Q: What is the target, and where does the binder sit on it?

A: The target is the sulfurtransferase TusA from an alphaproteobacterium, a small sulfur-carrier protein. The site joins a loop running from Leu11 to Pro16, the helix after it (Leu17 to Lys21), and a second stretch from Asp41 to Glu54. It is mostly greasy, with charges at Lys21, Asp41 and Asp47.

Q: Here are the sequences; the binder is an antibody Fv, numbered sequentially along each chain.
Target: MTQEAETLDALGLLCPLPVLKARKRLKAMPAGSLLRVLADDPAAIVDVPHFCSESGHELIGMEEAADHHVYLIRKNGGT
Starting design: VH: QVQLQQSGPELVRPGVSVKISCKGSGYTFTDSYIHWVKQSHAESLEWIGVIVPPGGVTNYNQKFKDKATMTVDISSSTAYLELARLTSEDSAIYYCARREHYEIPLDYWGQGTLVTVSS VL: DIVMTQTPKFLLVSAGDKVTITCKASQSVEDALTWYQQKPGQSPKLLIYYSSDRYTGVPDRFTGSGYGTDFTFTISTVQAEDLAVYFCQQSFRSPATFGGGTKVEIK

Modelled complex:
Amino acid sequence: MTQEAETLDALGLLCPLPVLKARKRLKAMPAGSLLRVLADDPAAIVDVPHFCSESGHELIGMEEAADHHVYLIRKNGGT
Amino acid sequence: QVQLQQSGPELVRPGVSVKISCKGSGYTFTDSYIHWVKQSHAESLEWIGVIVPPGGVTNYNQKFKDKATMTVDISSSTAYLELARLTSEDSAIYYCARREHYEIPLDYWGQGTLVTVSS
Amino acid sequence: DIVMTQTPKFLLVSAGDKVTITCKASQSVEDALTWYQQKPGQSPKLLIYYSSDRYTGVPDRFTGSGYGTDFTFTISTVQAEDLAVYFCQQSFRSPATFGGGTKVEIK
């Protein structure tokens, strides 16, 4: 069954803070687990995919809500 | 070395627009955020906003949303700040500054562009 | 907007004196607090970020501390070259806001 995602509420935070907080949270998470990031700074649209590409974490999806985005990230199996 | 070179001073009449440039060199332009800061007096700094060069995505201080427009040209590694319908209250020094990705805030600043609005 | 109240506005000191500058945020900014130095005729220069981390090449006489709303910047033994205006800035929430600055003059 799909593991429930841990949620990081980064609404109202300036970039790059959503990514900095996501990086810190992911570091403590088991490989393969999921992190859901809520962010409303429009720069996160570019910032989060770039972070996932550099770190090797998988960006599963980006969901648009009314006033923010939800980024679903899978912790990579490496370190 | 990292350098942000801004365009020269502007002396303009009220009601016109100006466009300030900020050329980055010595680093990968798309690996940074470009911030713009207004300095009205020696002790008055205001954040205008940030632009992310890939995609040109912006986050404005709402105070400046109807005054300022930030853009980038990746091919020339240049960020721009356009100020519209200038008044004497827009007279200031305008700085660009970079933030390298996730690490260090505003570590390199341009030399500033003086904008003087006079009748 | 988060208001940054910076005190004092002005200091006249002698070389070798300790300088203490404070910034108080109207609501928590956690550790997203930066200190800049602006010497006469120059652009601001990064000294301390994330409340207490010293930027590369910044002398160890410059220190910062604090978390949440109350932040302190210290020059342990001020030197003539430290004549400048010092600013704090929060970058926790939009809009990023600066303190009102502290002008430090050395006799």
How does that design sit, and how far can the answers be trusted?

A: The light chain covers target Leu11 to Leu17 and reaches Lys21; the heavy chain covers Pro42 to Phe51 and also touches Pro16, Val19 and Leu20. Structures and outcomes alike are a prediction model's view of the interface, not laboratory measurements.

Q: Start with light-chain CDR2. Relative to the baseline, would arginine in place of L:Tyr50 be expected to raise or lower binding?

A: Neither; predicted binding is about unchanged, and the baseline stays. Tyrosine makes only marginal contact with target Leu20, and so does arginine. With so little contact to lose or gain, the side chain probably matters little here.

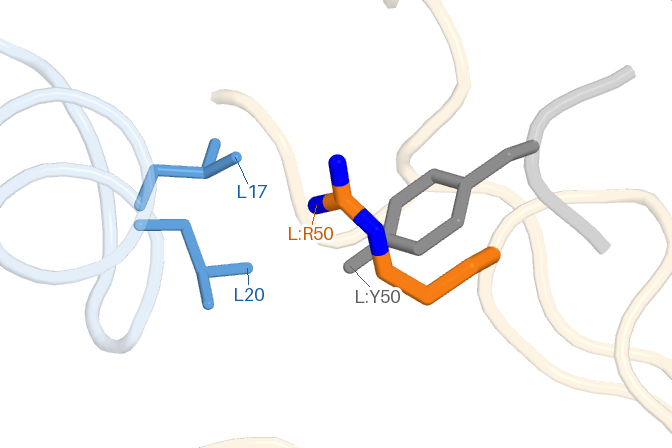
Arginine in place of L:Tyr50, near target Leu17 and Leu20; the old side chain is gray, the new one orange and the target blue. Throughout, dashed lines are the polar contacts of just the one model drawn; the text goes by what most predictions agree on, which may be fewer bonds.

Q: Tell me whether this design is predicted to gain or lose affinity: phenylalanine in place of L:Tyr50, alanine in place of L:Ser91, phenylalanine in place of L:Arg93 and threonine in place of L:Ser94.

A: It loses affinity, by a large predicted margin, so the baseline stays. In CDR3, L:Arg93 hydrogen-bonds to the backbone of target Leu11 and Gly12, and L:Ser94 packs against Leu14. The new design has no reliably modelled interface to compare. Losing arginine's polar group may contribute, but four swaps came together.

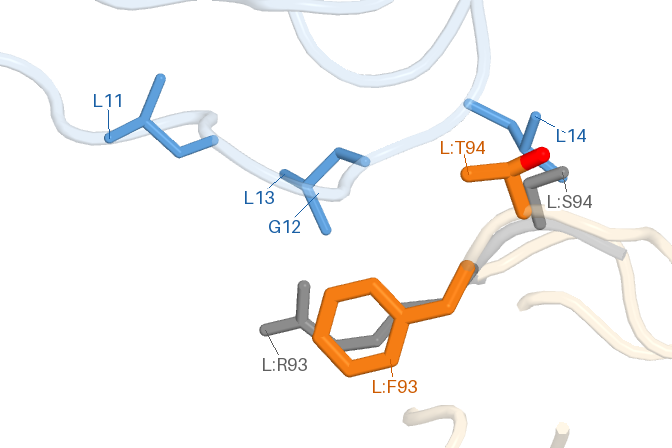
Phenylalanine in place of L:Arg93 and threonine in place of L:Ser94, near target Leu11, Gly12, Leu13 and Leu14.

Q: Summarise the predicted binding consequence of tyrosine in place of L:Ser94.

A: Reduced binding, so the baseline stays. Serine packs on target Leu14; tyrosine keeps that contact, adds Gly12 and Asp41, and hydrogen-bonds to Asp41. The contacts alone don't explain the loss. Perhaps the bulk is costly here.

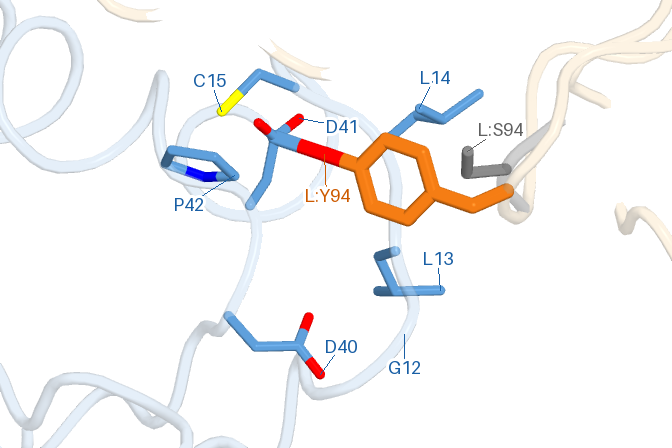
Tyrosine in place of L:Ser94, near target Gly12, Leu13, Leu14, Cys15, Asp40, Asp41 and Pro42.

Q: After leucine replaces L:Phe92, is the binder expected to bind more or less avidly?

A: Less avidly, by prediction; the baseline stays. Both side chains, in CDR3, pack on target Leu13 and Leu17, and the backbone bond with Leu14 survives. Leucine is smaller and lacks the aromatic ring, which may make its packing poorer.

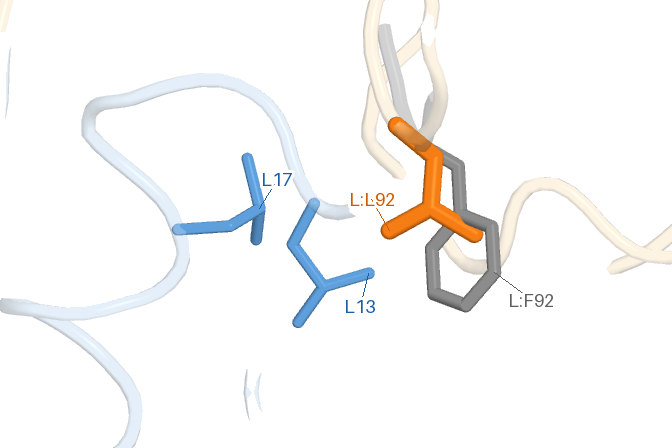
Leucine in place of L:Phe92, near target Leu13 and Leu17.

Q: Relative to the baseline, would tyrosine in place of L:Arg93 be expected to raise or lower binding?

A: Lower it, most likely, and the baseline stays. Tyrosine still packs on target Gly12 and Leu13 but loses arginine's hydrogen bonds to the backbone of Leu11 and Gly12, a likely reason for the drop. Elsewhere H:Arg99 gains a salt bridge with Asp47, while H:His101 stops packing on His50.

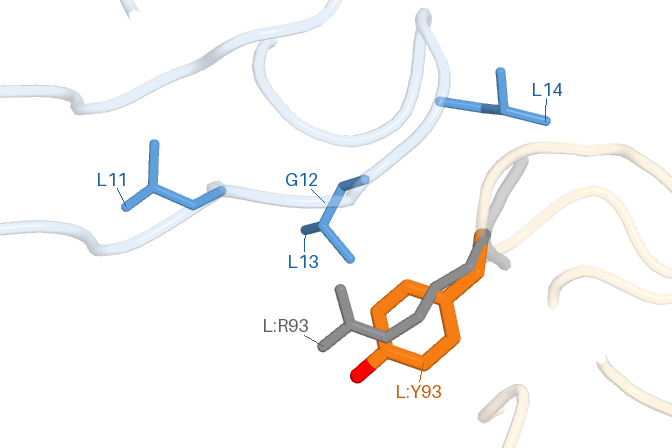
Tyrosine in place of L:Arg93, near target Leu11, Gly12, Leu13 and Leu14.

Q: Tell me whether threonine in place of H:Tyr33, with aspartate in place of both L:Phe92 and L:Ser94, is predicted to gain or lose affinity.

A: It loses affinity in the prediction; the baseline stays. In heavy-chain CDR1, H:Tyr33's hydrogen bond to target Asp47 gives way to threonine packing on Ala43 and Val46. L:Asp92 keeps Leu17 and the backbone bond with Leu14 but drops Leu13; L:Asp94 still packs on Leu14. Negative charge probably suits these leucines poorly, though the three effects can't be separated.

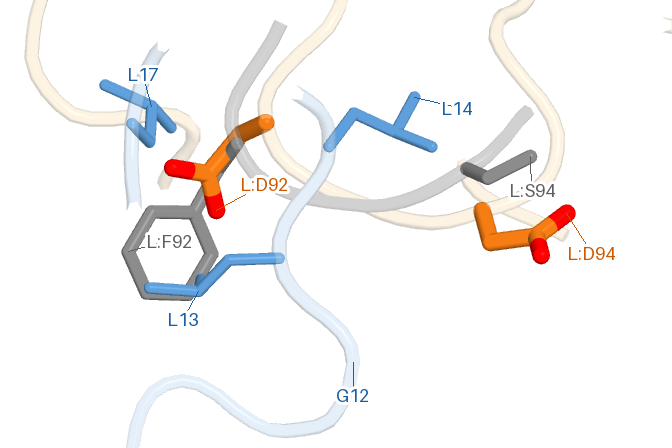
Aspartate in place of L:Phe92 and of L:Ser94, near target Gly12, Leu13, Leu14 and Leu17.

Q: Summarise the predicted binding consequence of arginine in place of H:His101.

A: Enhanced binding, and this design becomes the baseline. In heavy-chain CDR3, histidine packs on and hydrogen-bonds to target His50. Arginine keeps the packing and trades the hydrogen bond for a salt bridge with Asp47. Matching a positive charge to that acid is the likely benefit.

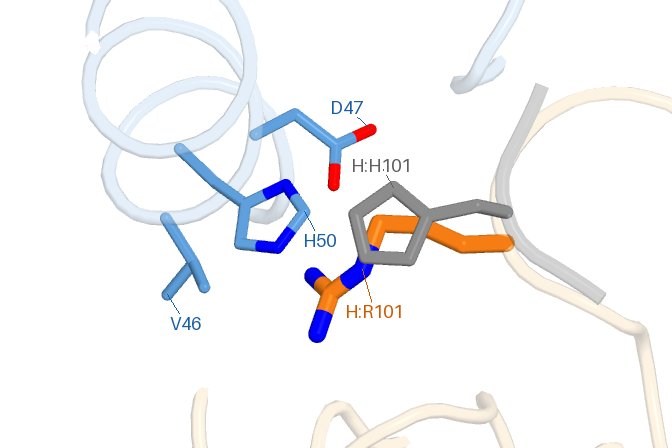
Arginine in place of H:His101, near target Val46, Asp47 and His50.

Q: From that baseline, take aspartate in place of H:Thr58, asparagine in place of H:Arg101 and leucine in place of L:Arg93. Is binding expected to be more or less avid?

A: Far less avid, by prediction; the baseline stays. H:Thr58 only grazes target Pro42, but H:Arg101 holds Asp47 and L:Arg93 bonds to the backbone of Leu11. The new interface isn't modelled reliably. Losing two positive charges may hurt, but no single swap can be blamed.

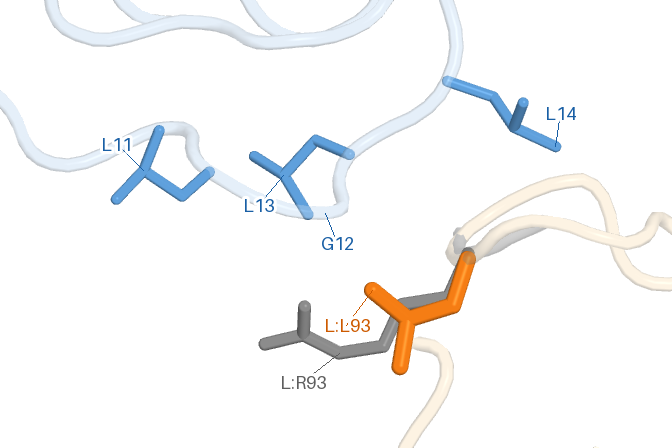
Leucine in place of L:Arg93, near target Leu11, Gly12, Leu13 and Leu14.

Q: Relative to the baseline, would asparagine in place of H:Tyr33, histidine in place of H:Tyr102, tryptophan in place of H:Glu103 and threonine in place of L:Arg93 be expected to raise or lower binding?

A: Lower it, most likely, and by a lot; the baseline stays. H:Asn33 still bonds to target Asp47 and adds Ala43 and Val46. H:His102 gives up Val19 and Phe51; H:Trp103 packs on both but loses the salt bridge with Arg23. L:Thr93 loses the bond to the backbone of Leu11. The new contacts evidently don't compensate, though the individual costs are unknown.

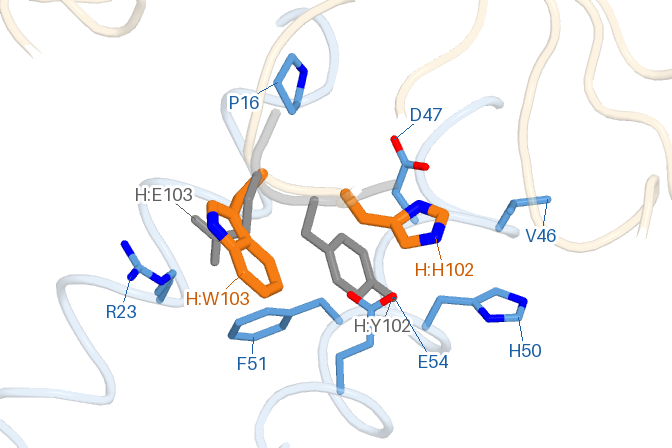
Histidine in place of H:Tyr102 and tryptophan in place of H:Glu103, the old binder laid onto the new pose, near target Pro16, Arg23, Val46, Asp47, His50, Phe51 and Glu54.

Q: Tell me whether tyrosine in place of L:Glu30 is predicted to gain or lose affinity.

A: It loses affinity, by a large predicted margin; the baseline stays. In light-chain CDR1, glutamate forms a salt bridge with target Lys21. Tyrosine has no charge to offer that lysine, the likely problem, and the resulting interface isn't modelled with confidence.

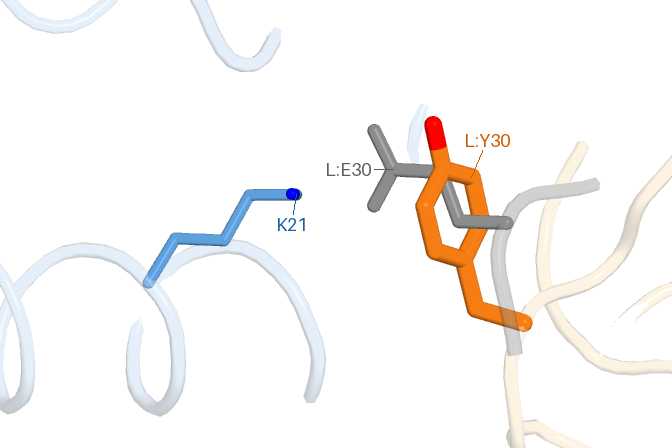
Tyrosine in place of L:Glu30, near target Lys21.

Q: Summarise the predicted binding consequence of arginine in place of H:Tyr33, glutamine in place of H:Arg99 and glutamate in place of H:Pro105.

A: Enhanced binding, and this design becomes the baseline. H:Arg33 replaces tyrosine's hydrogen bond to target Asp47 with a salt bridge, a plausible source of the gain. H:Gln99 touches Pro16 more weakly than arginine did, and position 105 has no steady contact either way. H:Glu103 loses its salt bridge with Arg23. The three swaps remain untested apart.

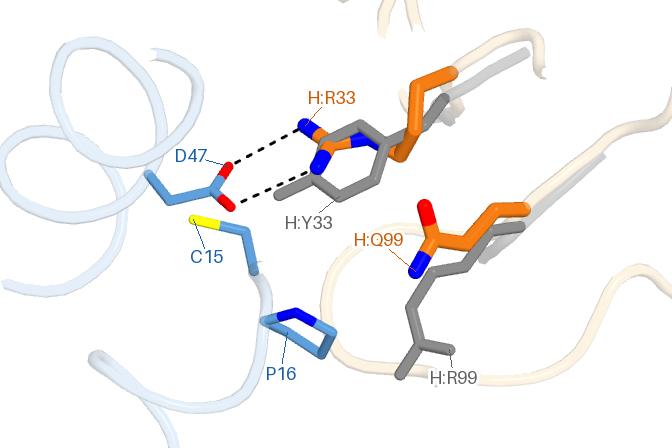
Arginine in place of H:Tyr33 and glutamine in place of H:Arg99, near target Cys15, Pro16 and Asp47.

Q: From there, put tyrosine in place of H:Val57, valine in place of L:Ala32, glycine in place of L:Ser94 and serine in place of L:Ala96. Is binding expected to be more or less avid?

A: More avid, by prediction; this becomes the baseline. In heavy-chain CDR2, tyrosine keeps target Pro42 and Val46 and adds Ile45. L:Val32 newly packs on Leu17. L:Gly94 loses the Leu14 packing but keeps its backbone bond with Gly12; position 96 stays marginal. Extra greasy contact may help, but the credit is shared.

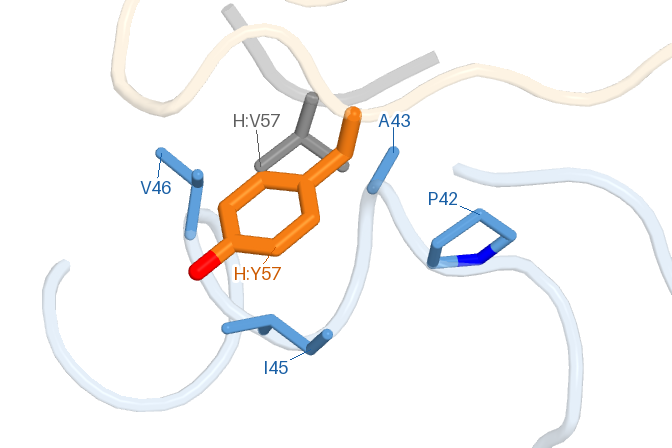
Tyrosine in place of H:Val57, near target Pro42, Ala43, Ile45 and Val46.

Q: Relative to the baseline, would methionine in place of H:Arg101 be expected to raise or lower binding?

A: Neither; predicted binding is about unchanged, and the baseline keeps arginine. In this baseline H:Arg101 bonds to and packs on target His50, rather than bridging to Asp47. Methionine keeps only the packing, which may be enough here.

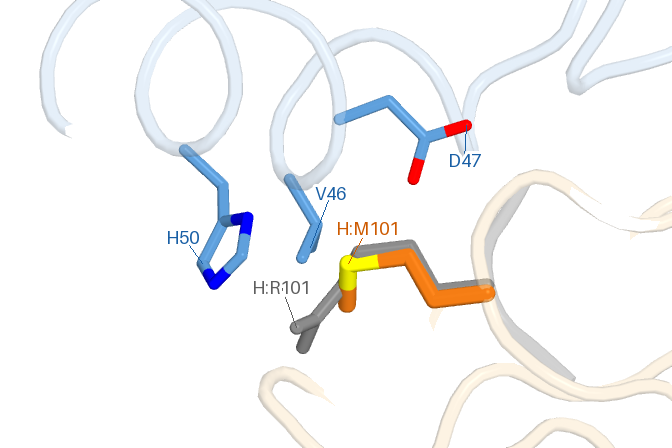
Methionine in place of H:Arg101, near target Val46, Asp47 and His50.

Q: Tell me whether histidine in place of H:Pro54, isoleucine in place of H:Asn59, methionine in place of H:Tyr102 and leucine in place of H:Ile104 is predicted to gain or lose affinity.

A: It loses affinity, by a large predicted margin; the baseline stays. H:Met102 keeps target Val19 and gains Leu20, but loses His50, Phe51 and tyrosine's hydrogen bonds there, as methionine has no hydroxyl. H:His54 still packs on Val46, H:Ile59 adds Asp41, and H:Leu104 loosens on Pro16. The lost tyrosine is a suspect, not a proven cause.

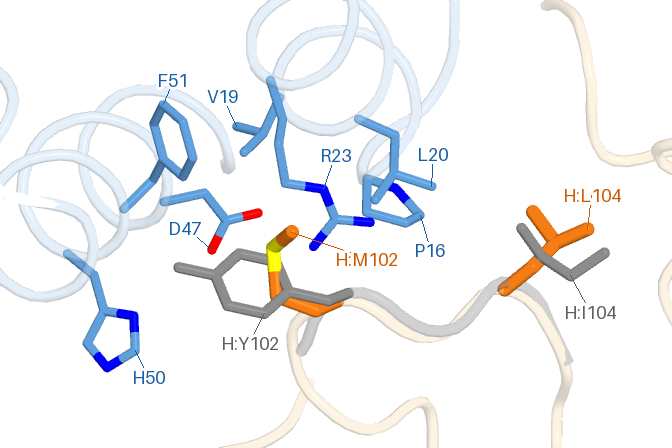
Methionine in place of H:Tyr102 and leucine in place of H:Ile104, near target Pro16, Val19, Leu20, Arg23, Asp47, His50 and Phe51.

Q: Summarise the predicted binding consequence of phenylalanine in place of H:Tyr57, methionine in place of L:Tyr50 and tryptophan in place of L:Phe92.

A: Reduced binding, so the baseline stays. H:Phe57 keeps all of tyrosine's contacts, and L:Met50 loses only a marginal one. L:Trp92 keeps target Leu13, Leu17 and the backbone bond with Leu14, and adds Lys21. The contacts don't explain the drop.

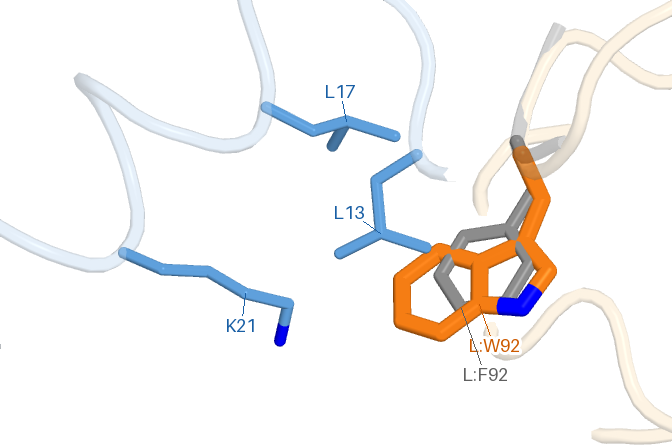
Tryptophan in place of L:Phe92, near target Leu13, Leu17 and Lys21.

Q: Which design ends up best?

A: The one that brought in H:Tyr57, which also carries the earlier H:Arg33, H:Gln99, H:Arg101 and H:Glu105. It is predicted to bind far better than the start.
Final design: VH: QVQLQQSGPELVRPGVSVKISCKGSGYTFTDSRIHWVKQSHAESLEWIGVIVPPGGYTNYNQKFKDKATMTVDISSSTAYLELARLTSEDSAIYYCARQERYEIELDYWGQGTLVTVSS VL: DIVMTQTPKFLLVSAGDKVTITCKASQSVEDVLTWYQQKPGQSPKLLIYYSSDRYTGVPDRFTGSGYGTDFTFTISTVQAEDLAVYFCQQSFRGPSTFGGGTKVEIK

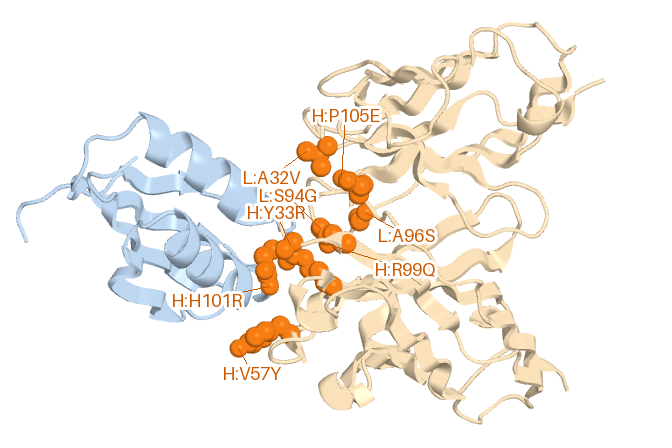
The whole final complex, target pale blue and binder pale orange, with side chains that differ from the start as orange spheres.

Q: So what does this target want from a binder?

A: The predictions favor charge where the target is charged: L:Glu30 for Lys21, and a positive side chain facing Asp47, from H:Arg33 or, earlier, H:Arg101. Once H:Arg33 is in place, position 101 seems to need only packing on His50. At L:93, keep arginine for its bond to the loop backbone; tyrosine alone costs affinity, and designs with phenylalanine, leucine or threonine there also fare worse. At L:92, phenylalanine suits Leu13 and Leu17 better than leucine, and designs with aspartate or tryptophan fall short too. Keep L:94 small, since tyrosine hurts and glycine sits in the best design. H:Tyr102 looks worth keeping for Val19, His50 and Phe51, and H:Tyr57 for the Pro42 to Val46 patch, though both lessons rest on combined swaps. L:Tyr50 tolerates arginine, so it is a poor place to seek gains. Above all, avoid judging a swap by contact count: several designs gain contacts and are still predicted to bind worse.